Exploring a nanobody interface with PTPN20

The starting design is a nanobody modelled against a loop-rich surface of human tyrosine-protein phosphatase non-receptor type 20 (PTPN20), held mostly by its CDR1 and CDR3 loops. Structures and outcomes alike are computed, not measured, and reflect how a structure prediction model rates each variant's interface.

Target sequence: IMQEFMALELKNLPGEFNSGNQPSNREKNRYRDILPYDSTRVPLGKSKDYINASYIRIVNCGEEYFYIATQGPLLSTIDDFWQMVLENNSNVIAMITREIEGGIIKCYHYWPISLKKPLELKHFRVFLENYQILQYFIIRMFQVVEKSTGTSHSVKQLQFTKWPDHGTPASADSFIKYIRYARKSHLTGPMVVHCSAGIGRTGVFLCVDVVFCAIVKNCSFNIMDIVAQMREQRSGMVQTKEQYHFCYDIVLEV

Starting nanobody: EVQLVESGGGVVQPGGSLRLSCAASGFTVLEYELYWYRQAAGIERELIASITSGGSTNYADSVKGRFTISRDNSENTMYLQMNSLRAEDTGLYYCVKGYRSYYDSRYHLDHWGQGTLVTVSS

Predicted structure:
């Protein structure tokens, strides 16, 4: 496991970060050093505008699993985030962070606070239709309406709330149930997955989801290969050796 | 086009108070680490106060208890309330925007204002 992680860390990957490094886009990044590759970034609209987000396509046993890995939205990028969700027809958002951890904003509260008042954005109106608070994650159902066209889209957000400030969860059971619920909820488009930076916890989620799908189909899988594919498409996916080891721990428990 | 414009400096007697303002454009003050630095004549710039995106504050020992950093997102402005001013507080005060690096805990300084002069004299 450690040798595998070290091999992944030493691999030189070709790719450029020119779009995220443009002066006009620097303030759209939550972390200056976590950027999408130019080749796999998610474009916004016909102008190919910038958001810190990457398409991730993982192939295993002839099956392709499609995701968007992205940072926790900033106040200034909330409109862009919802545009990305709508343009890619995504119906599931997996949020693997609390809004504030250790006194630091990890992700802005990008959704409507109550059932009574929608979130008014410049191009969109987002309604919270219902929610359910479970022991380890929160389910929120949204209707997202584009103001100019009246086009609407149903989105389910699943916020995992039990990831510790440091390390990985002591018990894999709650995270396993979360991932399985997210996969069951998926209907259209790439699954949008984010934490704070969109690489660590997000990488664990993607890896384990692919493995679970492989197990259900009675197919082989290779965690190192899955992580390698992710890292080709977004730099640093599965950030730490502890997170990498946790991917194996989860799989052994199933 | 990040801009930081300080104001509120001036001449004040020892024991007096001043409130400095830093008007920001090109970014949202709530989302970034922000700093006040000061530079006295012949001395290196000194970090005196900081505020994180989550609202946590830190102060140099020389100003702790006397100075308060704050911000107002509706005005996109950062403030430094300076009370019980002393002669050694004289200097040029800079508003500074940082950014977060994911991989280290150190602040990284990005943009500096022009500075506003504070003079504490009897």
């Amino acid at each position: 496991i450690m040798q595998e992680f070290m091999a992944l860390e030493l691999k030189n990957l070709p790719g450029e970060f020119n779009s995220g490094n443009q002066p006009s886009n620097r303030e759209k990044n939550r972390y200056r050093d976590i950027l999408p590759y130019d080749s796999t970034r998610v474009p916004l609209g016909k102008s190919k505008d910038y958001i810190n987000a990457s398409y991730i396509r993982i192939v295993n046993c002839g099956e392709e699993y499609f995701y968007i890995a992205t940072q926790g939205p900033l106040l200034s990028t909330i409109d862009d985030f919802w545009q990305m969700v709508l343009e890619n027809n995504s119906n599931v958002i997996a949020m693997i962070t609390r809004e504030i951890e250790g006194g630091i904003i990890k992700c802005y509260h990008y959704w409507p606070i109550s059932l009574k008042k929608p979130l008014e954005l410049k191009h969109f109106r987002v309604f919270l239709e219902n929610y359910q608070i479970l022991q380890y994650f929160i389910i929120r159902m949204f209707q997202v309406v584009e103001k100019s066209t009246g086009t609407s889209h149903s989105v389910k957000q699943l916020q995992f709330t039990k990831w510790p400030d440091h390390g990985t969860p002591a018990s894999a059971d709650s995270f396993i149930k979360y991932i399985r619920y997210a996969r069951k909820s998926h209907l259209t488009g790439p699954m949008v997955v984010h934490c704070s930076a969109g690489i660590g916890r997000t990488g664990v989620f993607l890896c384990v989801d692919v493995v679970f799908c492989a197990i259900v189909k009675n197919c082989s899988f290779n965690i190192m290969d899955i992580v390698a594919q992710m890292r080709e498409q977004r730099s640093g996916m599965v950030q730490t050796k502890e997170q990498y080891h946790f991917c194996y721990d989860i799989v052994l428990e199933v | 086009e990040v801009q930081l414009v300080e104001s509120g400096g001036g001449v004040v007697q020892p024991g007096g108070s001043l409130r400095l303002s830093c008007a920001a454009s090109g970014f949202t003050v709530l989302e970034y680490e922000l700093y006040w630095y000061r530079q006295a004549a012949g001395i290196e710039r000194e970090l005196i106060a900081s505020i994180t995106s989550g609202g946590s504050t830190n102060y140099a020992d020389s100003v702790k208890g006397r100075f308060t950093i704050s911000r107002d997102n509706s005005e996109n402005t950062m403030y430094l309330q300076m009370n019980s001013l002393r002669a050694e507080d004289t200097g040029l005060y800079y508003c500074v925007k940082g950014y977060r690096s994911y991989y280290d805990s150190r602040y990284h300084l990005d943009h500096w204002g022009q500075g506003t002069l504070v003079t504490v004299s009897s």

Numbering is sequential along each chain and follows no antibody scheme. In CDR3, binder Tyr102 nestles among target Tyr31, Ile34, Ala197, Ile199 and Gln239, while its neighbours hydrogen bond to target Arg32 and Asp33. In CDR1, binder Glu31 hydrogen bonds to target Leu75 and Ser76. Binder Lys97 and Asp110 form salt bridges with target Glu27 and Arg32, respectively. Each trial makes replacements in the best nanobody so far, the baseline, and is compared with it.

What happens on changing glycine 98 to aspartate and serine 105 to glutamate? The pair is predicted to destabilize the complex and is dropped. Neither original residue has a steady target contact, and the variant cannot be placed reliably, so contacts offer no explanation. Glycine may permit a CDR3 shape that aspartate resists.

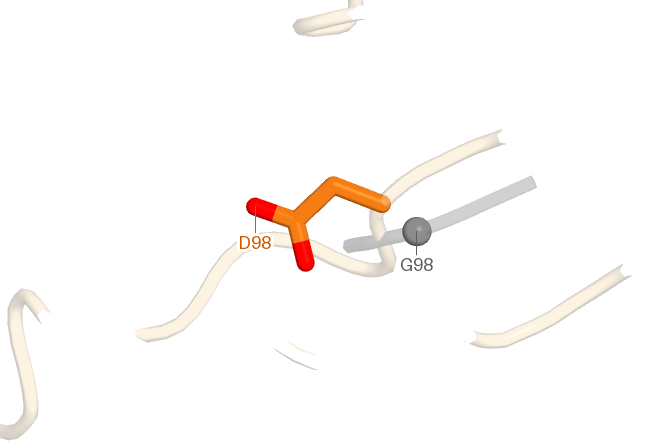
Glycine 98 to aspartate, with the old side chain gray and the new one orange; target residues, blue in other close-ups, are too distant to be drawn. Only one of the repeated predictions is pictured each time, with dashes for its possible hydrogen bonds; only those that persist from model to model count as bonds in the text.

How about leucine 30 to arginine, serine 53 to tyrosine and serine 105 to glutamate? The result is a slight predicted loss, and the baseline stands. Binder Tyr53 hydrogen bonds to target Arg30 and rests against target Ile105, which the serine only grazes. Binder position 30 stays peripheral and Glu105 finds no partner, so the added contacts do not account for the loss.

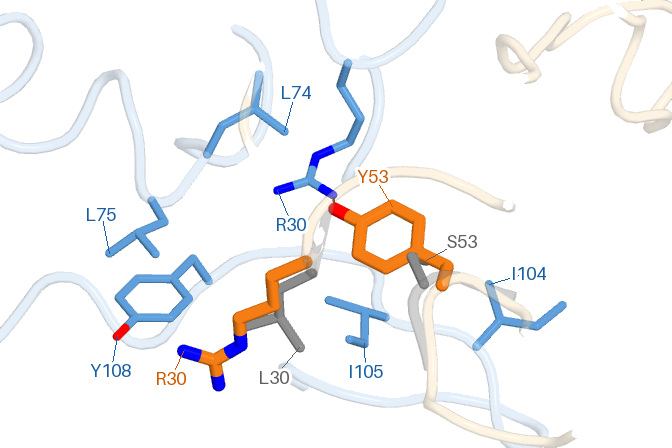
Serine 53 to tyrosine and leucine 30 to arginine, with target Arg30, Leu75, Ile105 and Tyr108.

What comes of tyrosine 32 to histidine, threonine 52 to serine, tyrosine 99 to glutamate and arginine 100 to tyrosine? Predicted stability is about unchanged, and none is kept. The pose shifts, and binder Glu99 forms salt bridges with target Arg26 and Arg32, but binder positions 32 and 97 lose their bonds to target Glu27. These changes may cancel. Binder Tyr100 preserves the backbone hydrogen bond to target Arg32, which needs no particular side chain.

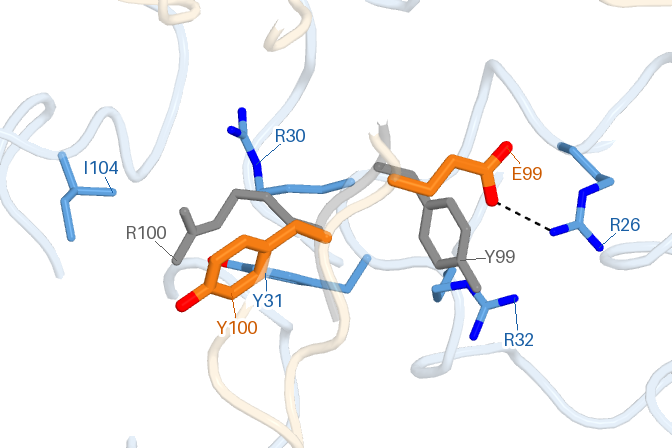
Arginine 100 to tyrosine and tyrosine 99 to glutamate, with target Arg26, Tyr31 and Arg32.

What about serine 53 to aspartate, glycine 54 to serine, valine 96 to alanine, serine 105 to tyrosine and tyrosine 107 to tryptophan? This brings a large predicted gain and becomes the baseline. In CDR2, binder Asp53 and Ser54 settle against target Ile105, which their predecessors only brush, and binder Arg100 gains a hydrogen bond to its backbone. Binder Tyr105 adds one to target Gln239, while Ala96 and Trp107 of the binder make no steady contact. A closer fit plausibly helps, but no single replacement can be credited.

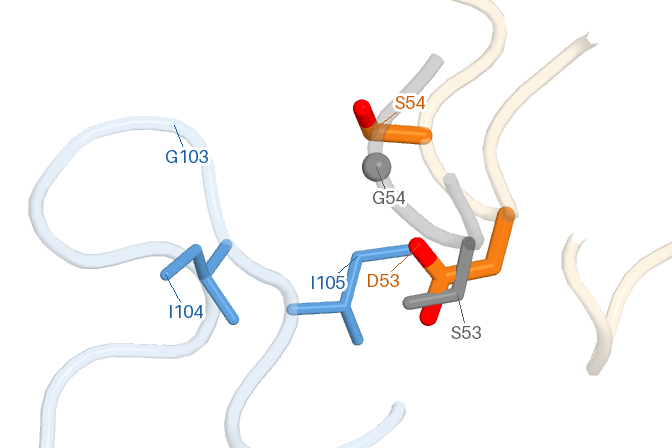
Glycine 54 to serine and serine 53 to aspartate, with target Gly103, Ile104 and Ile105.

How does the design respond to valine 29 to phenylalanine, alanine 96 to valine and tyrosine 105 to glutamate? It takes a large predicted loss, and the set is discarded. Binder position 105 loses its hydrogen bond to target Gln239, and binder Glu31 trades its bonds to target Ser76 for a salt bridge with target Arg30. Binder Phe29 has no steady target contact, but its bulk might distort CDR1.

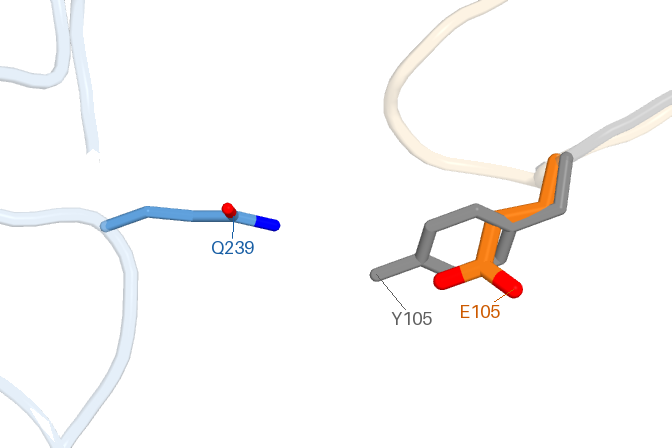
Tyrosine 105 to glutamate, with target Gln239.

What follows from phenylalanine 27 to leucine, serine 54 to isoleucine and tyrosine 102 to lysine? Together they are predicted to destabilize the complex greatly, so the baseline stays. Beforehand, binder Phe27 lies against target Glu27 and binder Ser54 against target Ile105; afterwards, the nanobody's position is uncertain. Putting a charged lysine into the largely hydrophobic site of binder Tyr102 is a likely cause, though it is not tested alone.

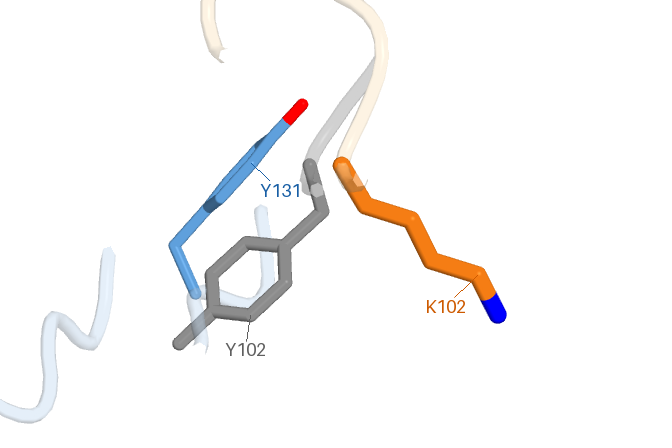
Tyrosine 102 to lysine, with the old binder laid onto the new pose and target Tyr131 drawn.

And phenylalanine 27 to histidine with serine 101 to arginine? The predicted loss is large, and neither is kept. Binder His27 still meets target Glu27, and binder Arg101 turns a hydrogen bond with target Asp33 into a salt bridge. However, binder Glu31 lets go of target Ser76, and binder Ser54 leaves target Ile105. The long arginine may gain its charge pair at the expense of the surrounding fit.

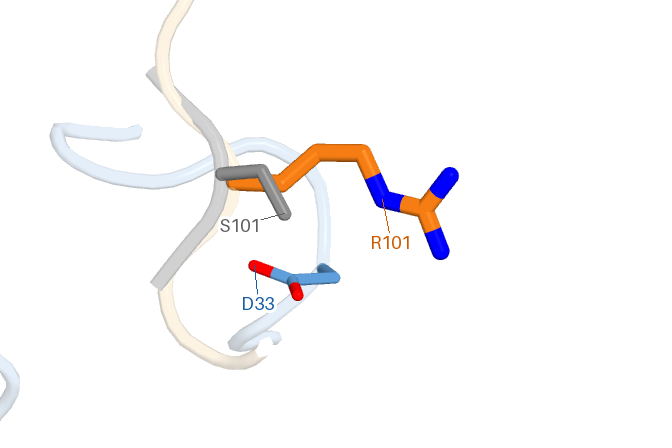
Serine 101 to arginine, with target Asp33.

What results from alanine 96 to valine, tyrosine 105 to glutamate and histidine 108 to glutamate? These are predicted to stabilize the complex and are carried forward. Binder Glu108 forms a salt bridge with target Arg32 as binder Asp110 loses its own, and binder Tyr99 engages target Arg26. The bond to target Gln239 from binder position 105 again disappears, so it seems dispensable. Because the first two replacements also accompany Phe29 in the earlier loss, the difference points to harm from Phe29, help from Glu108, or both.

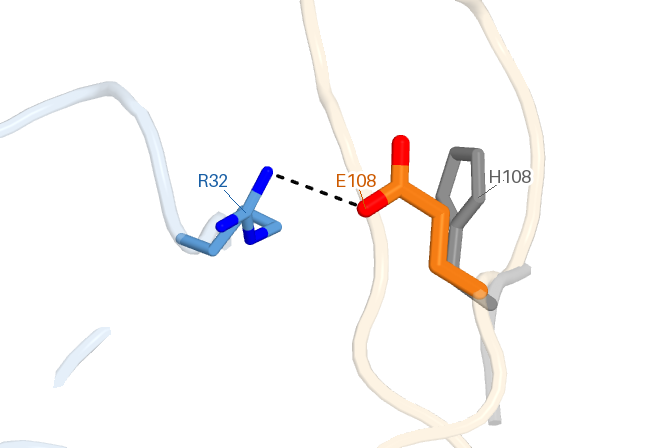
Histidine 108 to glutamate, with target Arg32.

How do valine 96 to alanine, lysine 97 to arginine and glutamate 108 to histidine fare? They give a predicted loss and are set aside. Binder Arg97 keeps the salt bridge to target Glu27, but binder Val2 and Tyr32 no longer rest against that residue, although Tyr32 gains a hydrogen bond to its side chain. Binder position 108 also loses its bridge to target Arg32. Either disturbance could contribute.

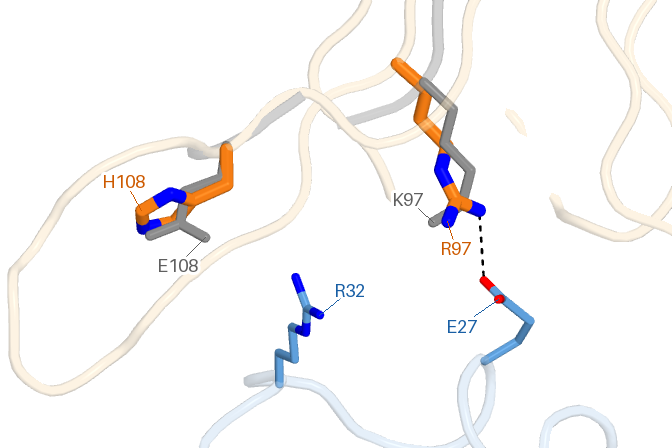
Lysine 97 to arginine and glutamate 108 to histidine, with target Glu27 and Arg32.

What does tyrosine 102 to phenylalanine do alone? It is predicted to be roughly neutral, and tyrosine stays. The ring keeps the same target neighbours while giving up the hydrogen bond to target Gln239. This suggests that the aromatic ring matters more than its hydroxyl.

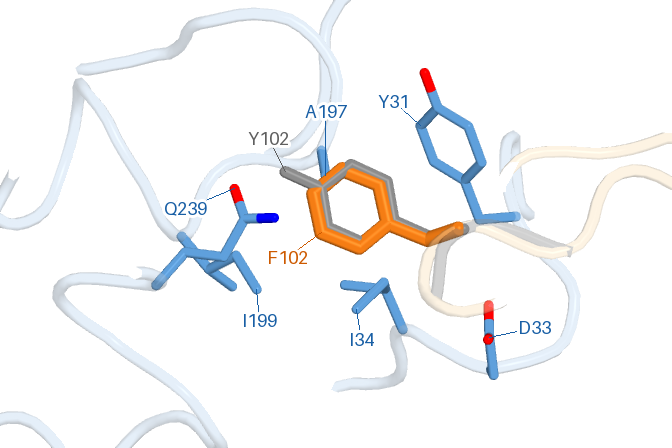
Tyrosine 102 to phenylalanine, with target Tyr31, Asp33, Ile34, Ala197, Ile199 and Gln239.

What about threonine 52 to arginine with glutamate 108 to histidine? A slight predicted gain makes this the baseline. Neither new residue contacts the target steadily, and the contacts do not explain the gain. Binder Asp110 does resume its salt bridge with target Arg32 as Glu108 goes, suggesting that either acidic position can serve.

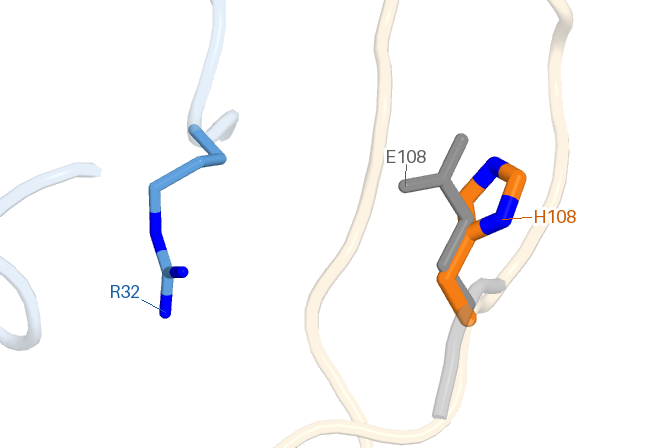
Glutamate 108 to histidine, with target Arg32.

What is the effect of serine 101 to threonine? Predicted stability holds about level, and serine remains. Threonine touches target Asp33 without serine's hydrogen bond, while binder Tyr103 gains contact with target Ile199, perhaps an even trade.

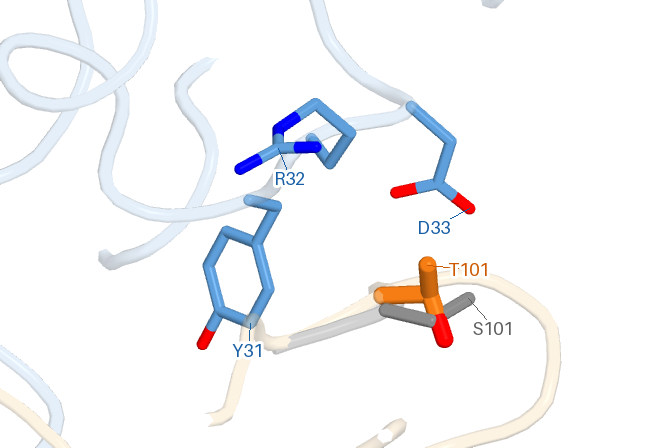
Serine 101 to threonine, with target Tyr31, Arg32 and Asp33.

And serine 101 to threonine together with histidine 111 to valine? There is essentially no predicted change, so neither is adopted. Threonine behaves as before, and binder position 111 has no steady target contact with either side chain.

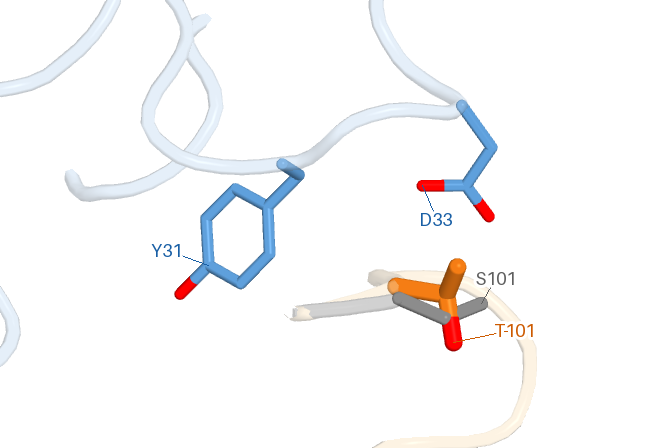
Serine 101 to threonine, with target Tyr31 and Asp33.

How does tyrosine 32 to histidine fare by itself? It is predicted to stabilize the complex and is kept. Binder Tyr32 leans on target Glu27 and bonds to its backbone, whereas the smaller His32 hydrogen bonds to its side chain. Histidine may suit that carboxylate better in this setting. In the earlier, neutral combination it makes no steady contact, so its benefit seems to depend on its neighbours.

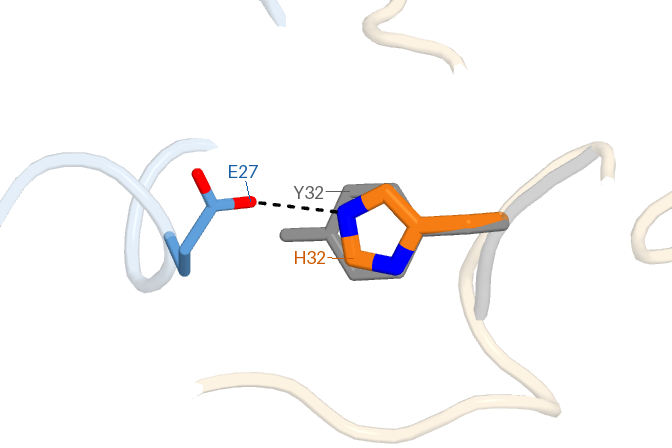
Tyrosine 32 to histidine, with target Glu27.

What happens with glutamate 31 to leucine? A large predicted loss follows, and glutamate stays. Leucine's side chain cannot accept the hydrogen bonds that glutamate takes from target Leu75 and Ser76, and it lies against target Tyr108 instead. CDR1 contacts rearrange, and binder His32 loses its bond to target Glu27. The glutamate probably anchors the whole loop.

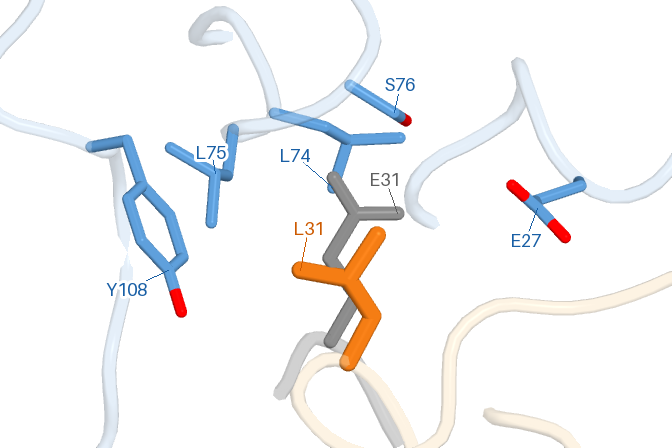
Glutamate 31 to leucine, with target Glu27, Leu74, Leu75, Ser76 and Tyr108.

The best design overall is the baseline that takes in His32, with a confidently modelled interface and a large predicted gain over the start. It differs from the starting nanobody by His32, Arg52, Asp53, Ser54, Glu105 and Trp107.

Final nanobody: EVQLVESGGGVVQPGGSLRLSCAASGFTVLEHELYWYRQAAGIERELIASIRDSGSTNYADSVKGRFTISRDNSENTMYLQMNSLRAEDTGLYYCVKGYRSYYDERWHLDHWGQGTLVTVSS

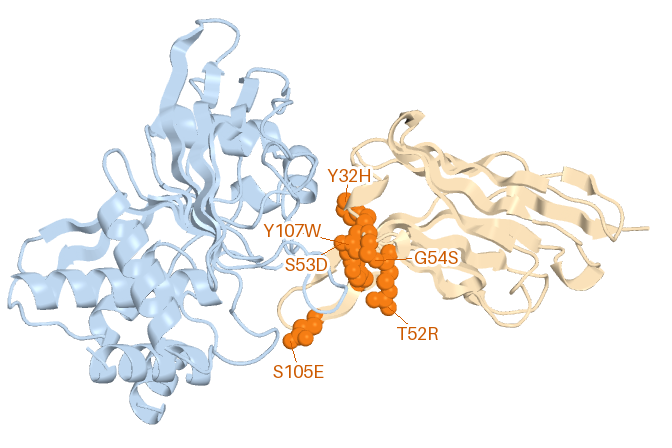
The final complex, with the target pale blue, the binder pale orange and side chains that differ from the start as orange spheres.

For this face of PTPN20, the predictions favor an aromatic ring at binder position 102, either tyrosine or phenylalanine, and a glutamate at 31 to hydrogen bond with target Leu75 and Ser76. They favor a small side chain, serine or threonine, at binder position 101 beside target Asp33. Target Glu27 is well served by binder His32 and Lys97, and target Arg32 by an acid at binder position 108 or 110. Binder Asp53 and Ser54 fit against target Ile105, though their support comes from a group of replacements.

The predictions argue most directly against leucine at binder position 31. With less certainty, since each comes with other replacements, they also disfavor lysine at 102, arginine at 101, phenylalanine at 29 and aspartate at 98. A new salt bridge is expected to be a poor bargain when binder Glu31 loses its hold on target Ser76 along the way.